User: The target is a DUF5659 domain-containing protein from Bacteroidota: MKKFELVIGSPTDYEELVVYIRLDDINICLIQKEEGINRIKIEFFNEKEITLYLEEFLDVLSKAKNELLK

The starting nanobody, numbered sequentially, is: QVQLQESGGGLVQAGGSLTLSCAVSGLVQSLLALGWFRQAPGKEREFVAAIYMLRGRTYYTDSVKGRFTISRDNAKNTVFLQMNSLKPEDTAVYYCAALRNFDLRGEEKSEYYNYWGQGTQVTVSS

A model of the two together, with the target as the first chain:
């Protein structure tokens, strides 16, 4: 069964915490708010092609944003 | 399941150079950072350098800045530590390590690295 995982991190590259999104132990992307809460950005790990179910990814992005803004 | 194997250690005179390599295999796409640590006899393991997997940004402990360079060959899943202007104080066992999870700013904290190589000895003679 495929499982998304959220990982809260503070890599030194970023001034604020970021939220990594992982699927089945593979890093997909992170979200960050370096330019403010109205300009949240997503950064992809461009390691290989990925295919995602739209509704599952929208759901995980919503959860990741909630974690980012706590 | 990530395996790390270091190579390239040895004996070198002060002022010399040496390149360490770390072959990374297994679930490499789960990693957030790769790093080098070192441990001198009778001392605690200390951070040397790290490279982030997403942006490739690099970080160094102050004592090696300007002398050491960490880099990565993405095609071969290999991490390098180029060590120049070596000093006797750089003598240590050097460990390659891989970070999968943060809790805080973790690139310098060995306790956050999940996978470790067996180490390679670097000896710098006067």
């Amino acid at each position: 069964m495929k499982k998304f995982e959220l990982v809260i991190g503070s890599p030194t590259d970023y001034e604020e915490l970021v939220v990594y999104i992982r699927l089945d132990d593979i890093n997909i992307c992170l979200i960050q708010k370096e330019e403010g809460i109205n300009r949240i950005k997503i950064e992809f790990f461009n390691e290989k092609e990925i295919t995602l179910y739209l509704e599952e990814f929208l759901d995980v992005l919503s959860k990741a944003k909630n974690e980012l803004l706590k | 399941q990530v395996q790390l194997q270091e190579s390239g250690g040895g004996l070198v005179q002060a002022g010399g150079s040496l390149t360490l390599s770390c072959a990374v295999s297994g679930l490499v796409q789960s990693l957030l950072a790769l790093g080098w640590f070192r441990q001198a006899p009778g001392k605690e393991r200390e951070f040397v350098a790290a490279i982030y997997m997403l942006r490739g940004r690099t970080y160094y402990t102050d004592s090696v800045k300007g002398r050491f360079t960490i880099s990565r060959d993405n095609a071969k899943n290999t991490v390098f530590l180029q060590m120049n202007s070596l000093k006797p104080e750089d003598t240590a066992v050097y460990y390659c390590a891989a970070l999968r999870n943060f809790d805080l700013r973790g690139e310098e904290k060995s306790e956050y690295y999940n996978y470790w190589g067996q180490g390679t000895q670097v000896t710098v003679s006067s």

Advisor: All structures and binding effects here are computed predictions, with no laboratory measurement behind them.

User: What does L32F+F102M do to the nanobody?

Advisor: L32 in CDR1 rests against target Y20, and F102 in CDR3 grazes target V7 and I8. The variant is predicted to bind worse, with no reliable placement on the target. Either edit could be responsible.

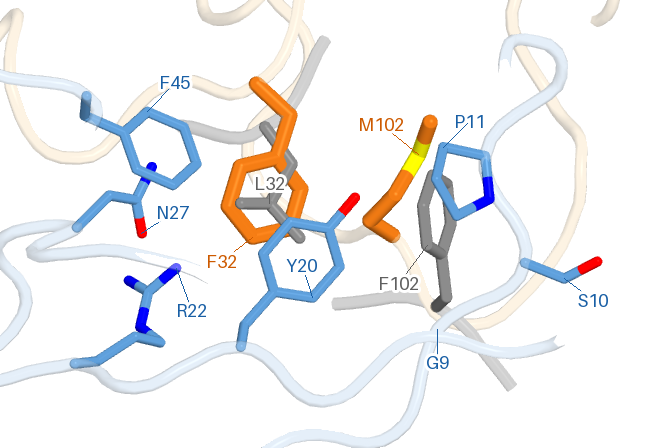
L32F+F102M near target P11, Y20 and F45, with old side chains gray, new ones orange and target residues blue. Only one of the repeated predictions is pictured each time, with dashes for its possible hydrogen bonds; only those that persist from model to model count as bonds in the text.

User: What about Y59W+F102Y?

Advisor: Y59 in CDR2 lies against target T12 and hydrogen-bonds to D13, while F102 makes only glancing contact. Predicted binding is about level, so the starting design remains the incumbent. W59 keeps target T12 but loses the D13 bonds, and Y102 meets P11, possibly an even trade.

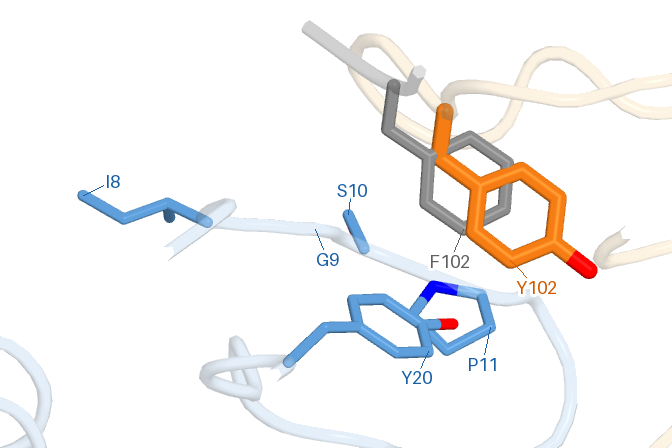
F102Y near target S10, P11 and Y20.

User: And L31I?

Advisor: L31 in CDR1 hydrogen-bonds through its backbone to target N27. The variant is predicted to bind about as well. I31 keeps that bond, which probably depends little on which leucine isomer sits there.

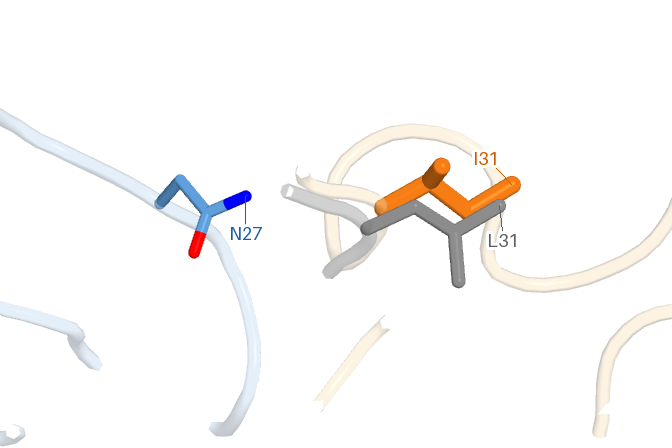
L31I beside target N27.

User: How does Y59Q fare?

Advisor: The tyrosine contacts target T12 and D13. Predicted binding hardly changes. Q59 only brushes target T12, so the D13 hydrogen bonds seem dispensable in this design.

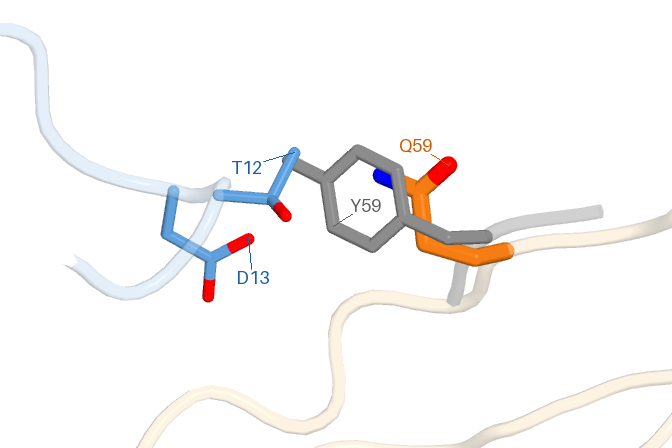
Y59Q beside target T12 and D13.

User: What happens with L104D?

Advisor: L104 in CDR3 only skims target S10. This variant is predicted to bind better and becomes the incumbent. D104 forms a backbone hydrogen bond with target S10, binder R105 gains a hold on target T12, and binder L32 reaches target F45. Replacing a little-used greasy side chain with a polar one may help the loop settle.

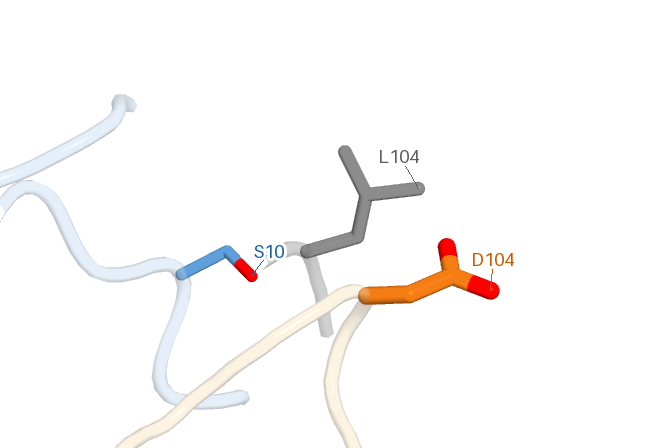
L104D beside target S10.

User: What does Y52L do?

Advisor: Y52 in CDR2 sits against target P11 and D13 and hydrogen-bonds to the T12 and D13 backbone. The prediction is for similar binding, and the incumbent stays. L52 has only faint contact with target D13, suggesting that the tyrosine's contacts bring little net benefit.

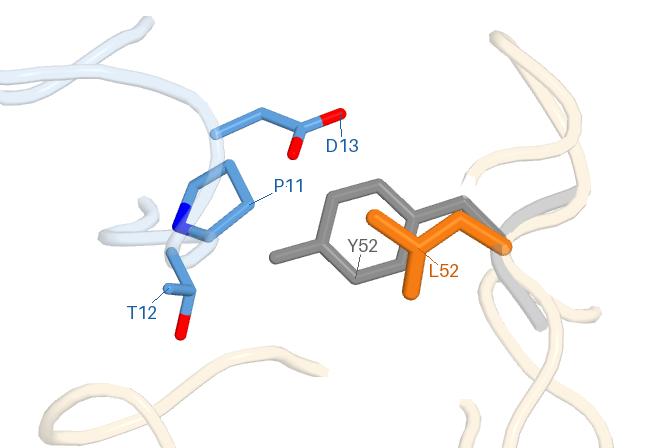
Y52L near target P11, T12 and D13.

User: And L32Y?

Advisor: L32 now nestles against target Y20 and F45. The variant is predicted to bind far worse and has no dependable pose. A large ring with a hydroxyl probably crowds a spot suited to leucine, which would also fit the result for the pair containing L32F.

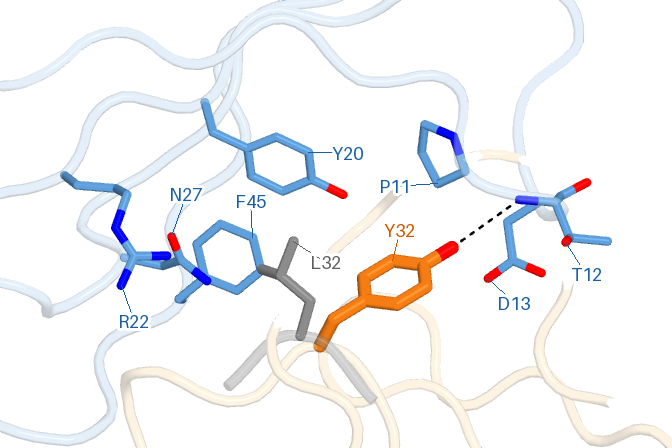
L32Y near target Y20, R22, N27 and F45.

User: What about R100M?

Advisor: R100 in CDR3 forms a salt bridge with target D25. It also lies against target R22, a like charge, and makes a backbone hydrogen bond with it. Methionine is predicted to bind worse. M100 scarcely reaches target R22, and binder L27 and S30 lose target D25. The lost attraction apparently outweighs any relief from repulsion.

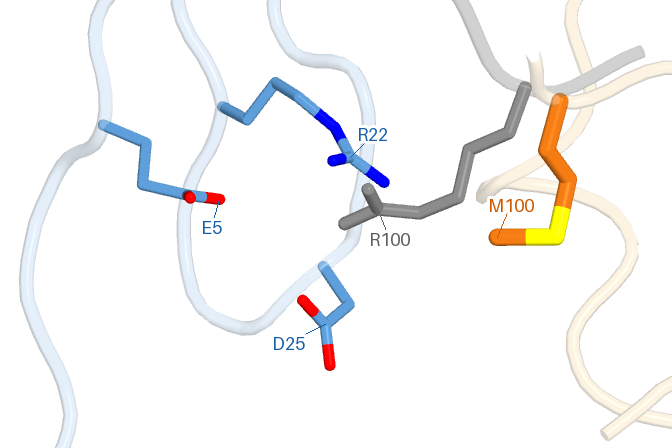
R100M near target E5, R22 and D25.

User: How does R105Y do?

Advisor: R105 in CDR3 lies along target S10 and T12, hydrogen-bonding to S10 and to the backbone of P11, T12, Y14 and E15. Predicted binding is worse. Y105 finds no lasting contact, and binder D104 loses its bond to target S10. Tyrosine probably cannot replace arginine's spread of hydrogen-bond donors.

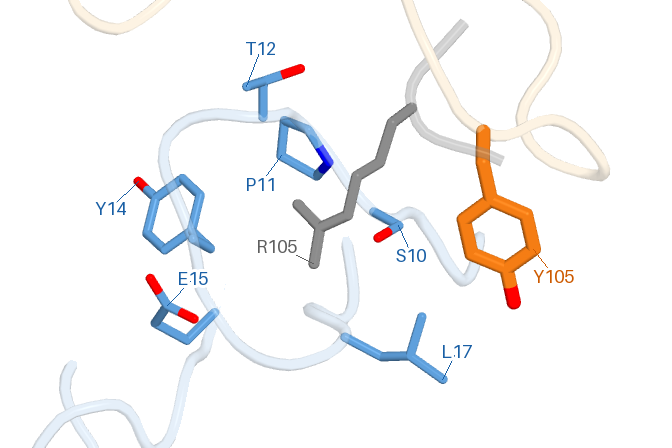
R105Y by the target loop from S10 to E15.

User: What comes of L54F+R55Q?

Advisor: In CDR2, L54 leans on target L30 and F45, while R55 forms salt bridges with target D13 and E43 and hydrogen-bonds to Y14. The pair is predicted to bind much worse, with no trustworthy pose. Crowding at 54 or lost contacts at 55 could explain it, but the edits are not separated.

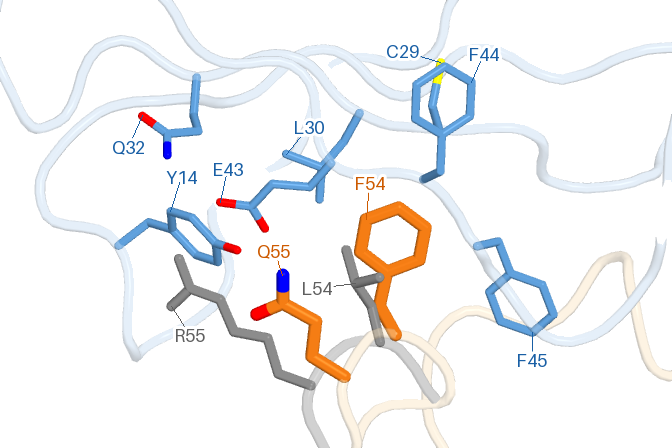
L54F+R55Q near target Y14, L30, E43 and F45.

User: And L32I?

Advisor: The leucine touches both target Y20 and F45. Isoleucine is predicted to bind worse. I32 keeps target Y20 but misses F45, suggesting that shape matters here as well as size and hydrophobicity.

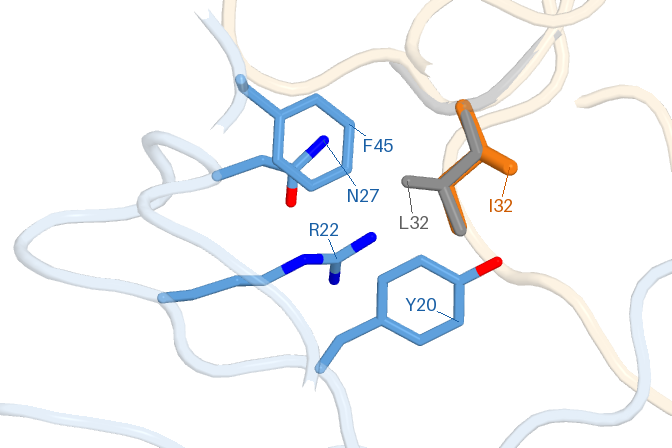
L32I near target Y20 and F45.

User: What does Y59N do?

Advisor: In the incumbent, Y59 rests on target T12 and hydrogen-bonds to the D13 backbone. The variant is predicted to bind worse, and N59 has no stable contact. Asparagine may be too short to reach target T12 as tryptophan and glutamine do, though those edits were made before L104D.

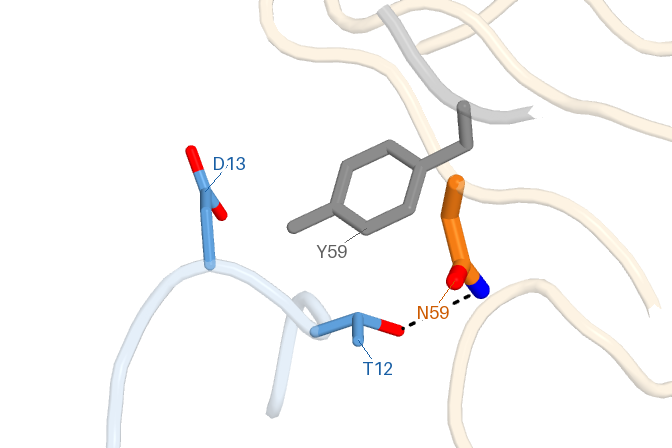
Y59N beside target T12 and D13.

User: What about D104P?

Advisor: D104 makes a backbone hydrogen bond with target S10. With proline, predicted binding is worse. That bond survives, but binder R105 loses its bond to target P11, and binder L32 leaves target F45. Proline's rigid ring may shift the loop, or aspartate's polarity may be missed.

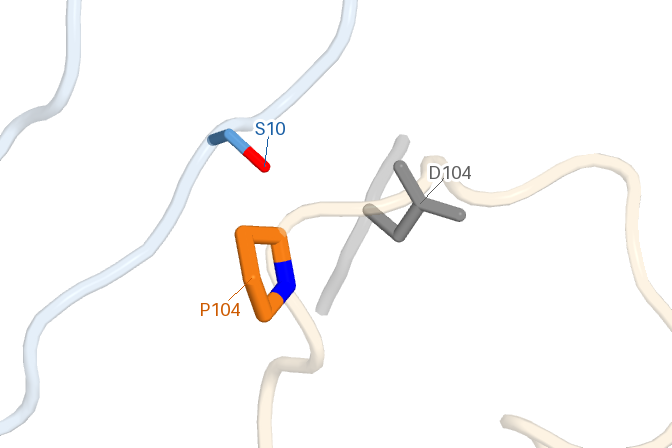
D104P beside target S10.

User: How does L31R+R100F fare?

Advisor: The L31 backbone bonds to target N27, and R100 engages target R22 and D25. This variant is predicted to bind far worse, and its position on the target is uncertain. Losing the salt bridge plausibly contributes, as with R100M, but L31R's share is unknown.

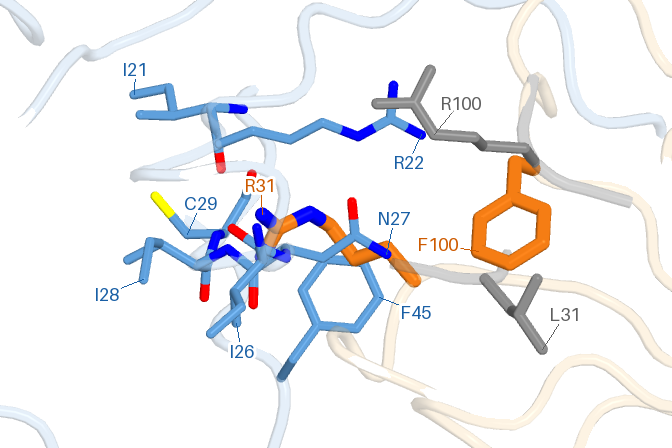
L31R+R100F laid onto the earlier design's pose, near target R22, I26 and N27.

User: And R105W?

Advisor: R105 hydrogen-bonds along the target loop from S10 to E15. Tryptophan is predicted to bind worse. W105 holds no consistent contact, and binder D104 again loses target S10. Bulk seems a poor substitute for arginine's hydrogen bonds.

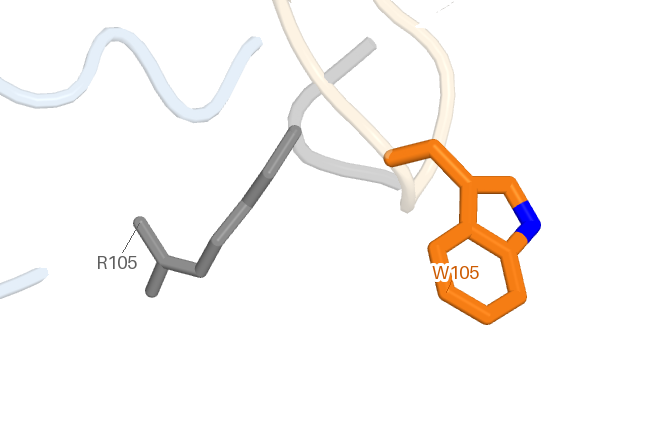
R105W with the old binder laid onto the new pose and no target residue close enough to draw.

User: What happens with R55Y+F102I?

Advisor: R55 engages target D13, Y14 and E43. In the incumbent, F102 lies against target S10, P11 and Y20, with a backbone-to-backbone hydrogen bond to S10. The pair is predicted to bind better and becomes the incumbent. Y55 rests on target E43 and hydrogen-bonds to it, while I102 keeps the S10 bond and P11 contact. Arginine's salt bridges at 55 thus appear replaceable, although neither edit can be credited alone.

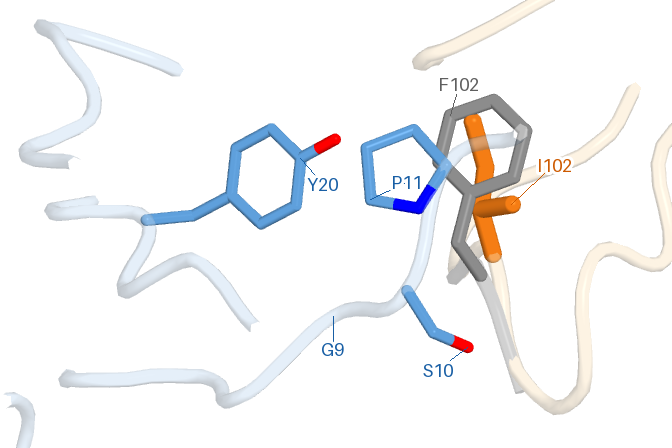
F102I near target S10, P11 and Y20.

User: What does Y52L do in this incumbent?

Advisor: Here Y52 hydrogen-bonds to the target T12 backbone and touches D13. The variant is predicted to bind far better and takes over as incumbent. L52 has no persistent target contact, while binder Y59 regains target T12. The contacts do not explain so large a gain. Since the same edit was neutral before R55Y+F102I, the smaller side chain may suit its new neighbors.

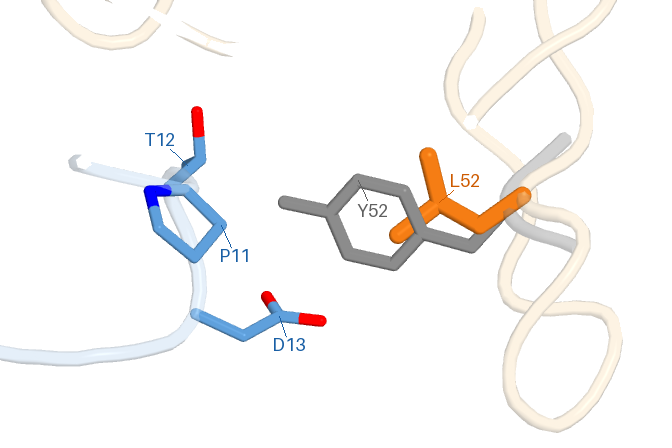
Y52L near target P11, T12 and D13.

User: What about N101L?

Advisor: N101 in CDR3 hydrogen-bonds to target R22. Leucine is predicted to bind far worse, leaving no credible pose. Its side chain is similar in size but cannot hydrogen-bond, which likely deprives target R22 of a polar partner.

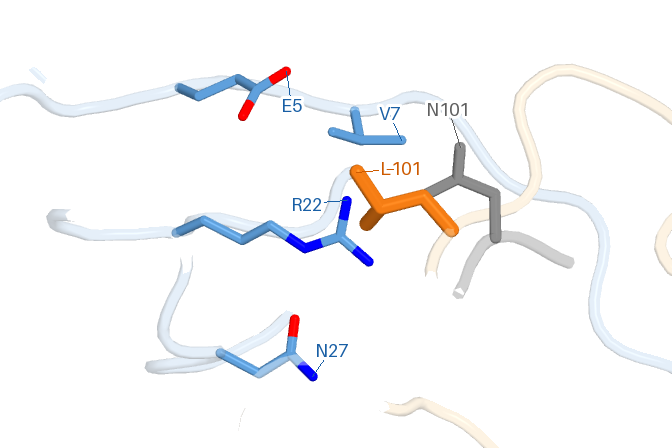
N101L laid onto the earlier design's pose, near target E5, V7, R22 and N27.

User: And R105L?

Advisor: R105 lies against target T12 and hydrogen-bonds to the backbone of S10, T12, Y14 and E15. The variant is predicted to bind worse. L105 merely grazes target T12, so, like the aromatic replacements, it probably suffers from losing those bonds.

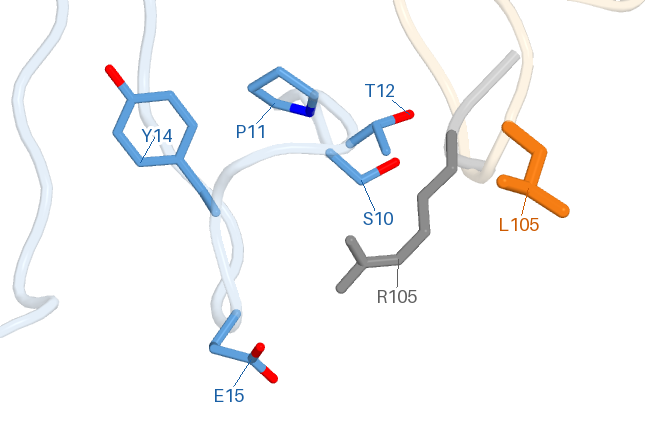
R105L by the target loop from S10 to E15.

User: Which design is best overall, and what does this target want?

Advisor: The best carries Y52L+R55Y+F102I+L104D and is predicted to bind far better than the start, with a confidently modelled interface: QVQLQESGGGLVQAGGSLTLSCAVSGLVQSLLALGWFRQAPGKEREFVAAILMLYGRTYYTDSVKGRFTISRDNAKNTVFLQMNSLKPEDTAVYYCAALRNIDDRGEEKSEYYNYWGQGTQVTVSS

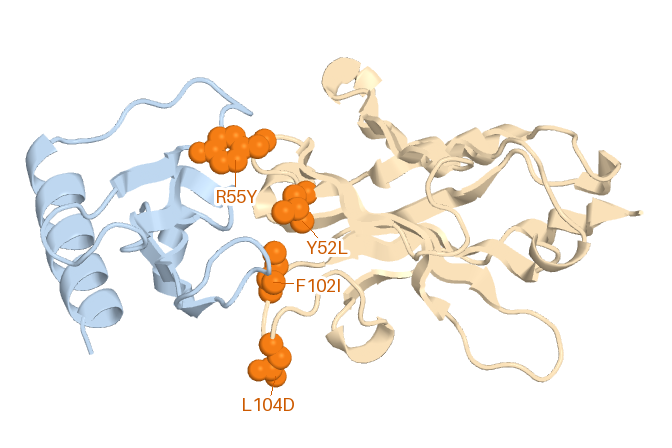
The final complex, with the target pale blue, the binder pale orange and side chains that differ from the start as orange spheres.

The predictions favor polar partners for the target's S10 to E15 loop: arginine at binder 105 to bond with its backbone, and aspartate at 104. Binder I102 and E107, the latter never edited, also contact this loop. Around target R22, they favor binder N101 for its hydrogen bond and R100 for salt bridges to target E5 and D25.

The target's hydrophobic patch of Y20, L30 and F45 is met by binder L32 and L54. Leucine is preferred at 32, while 54 was changed only in a pair. The CDR1 backbone holds target N27, with leucine or isoleucine acceptable at binder 31. Binder Y55, bonded to target E43, is favored together with I102, and alongside them leucine is preferred at 52. Binder 59 seems to need enough length to reach target T12.

The predictions argue against aromatic or beta-branched side chains at binder 32, asparagine at 59, proline at 104, and hydrophobic or aromatic replacements at 100, 101 and 105.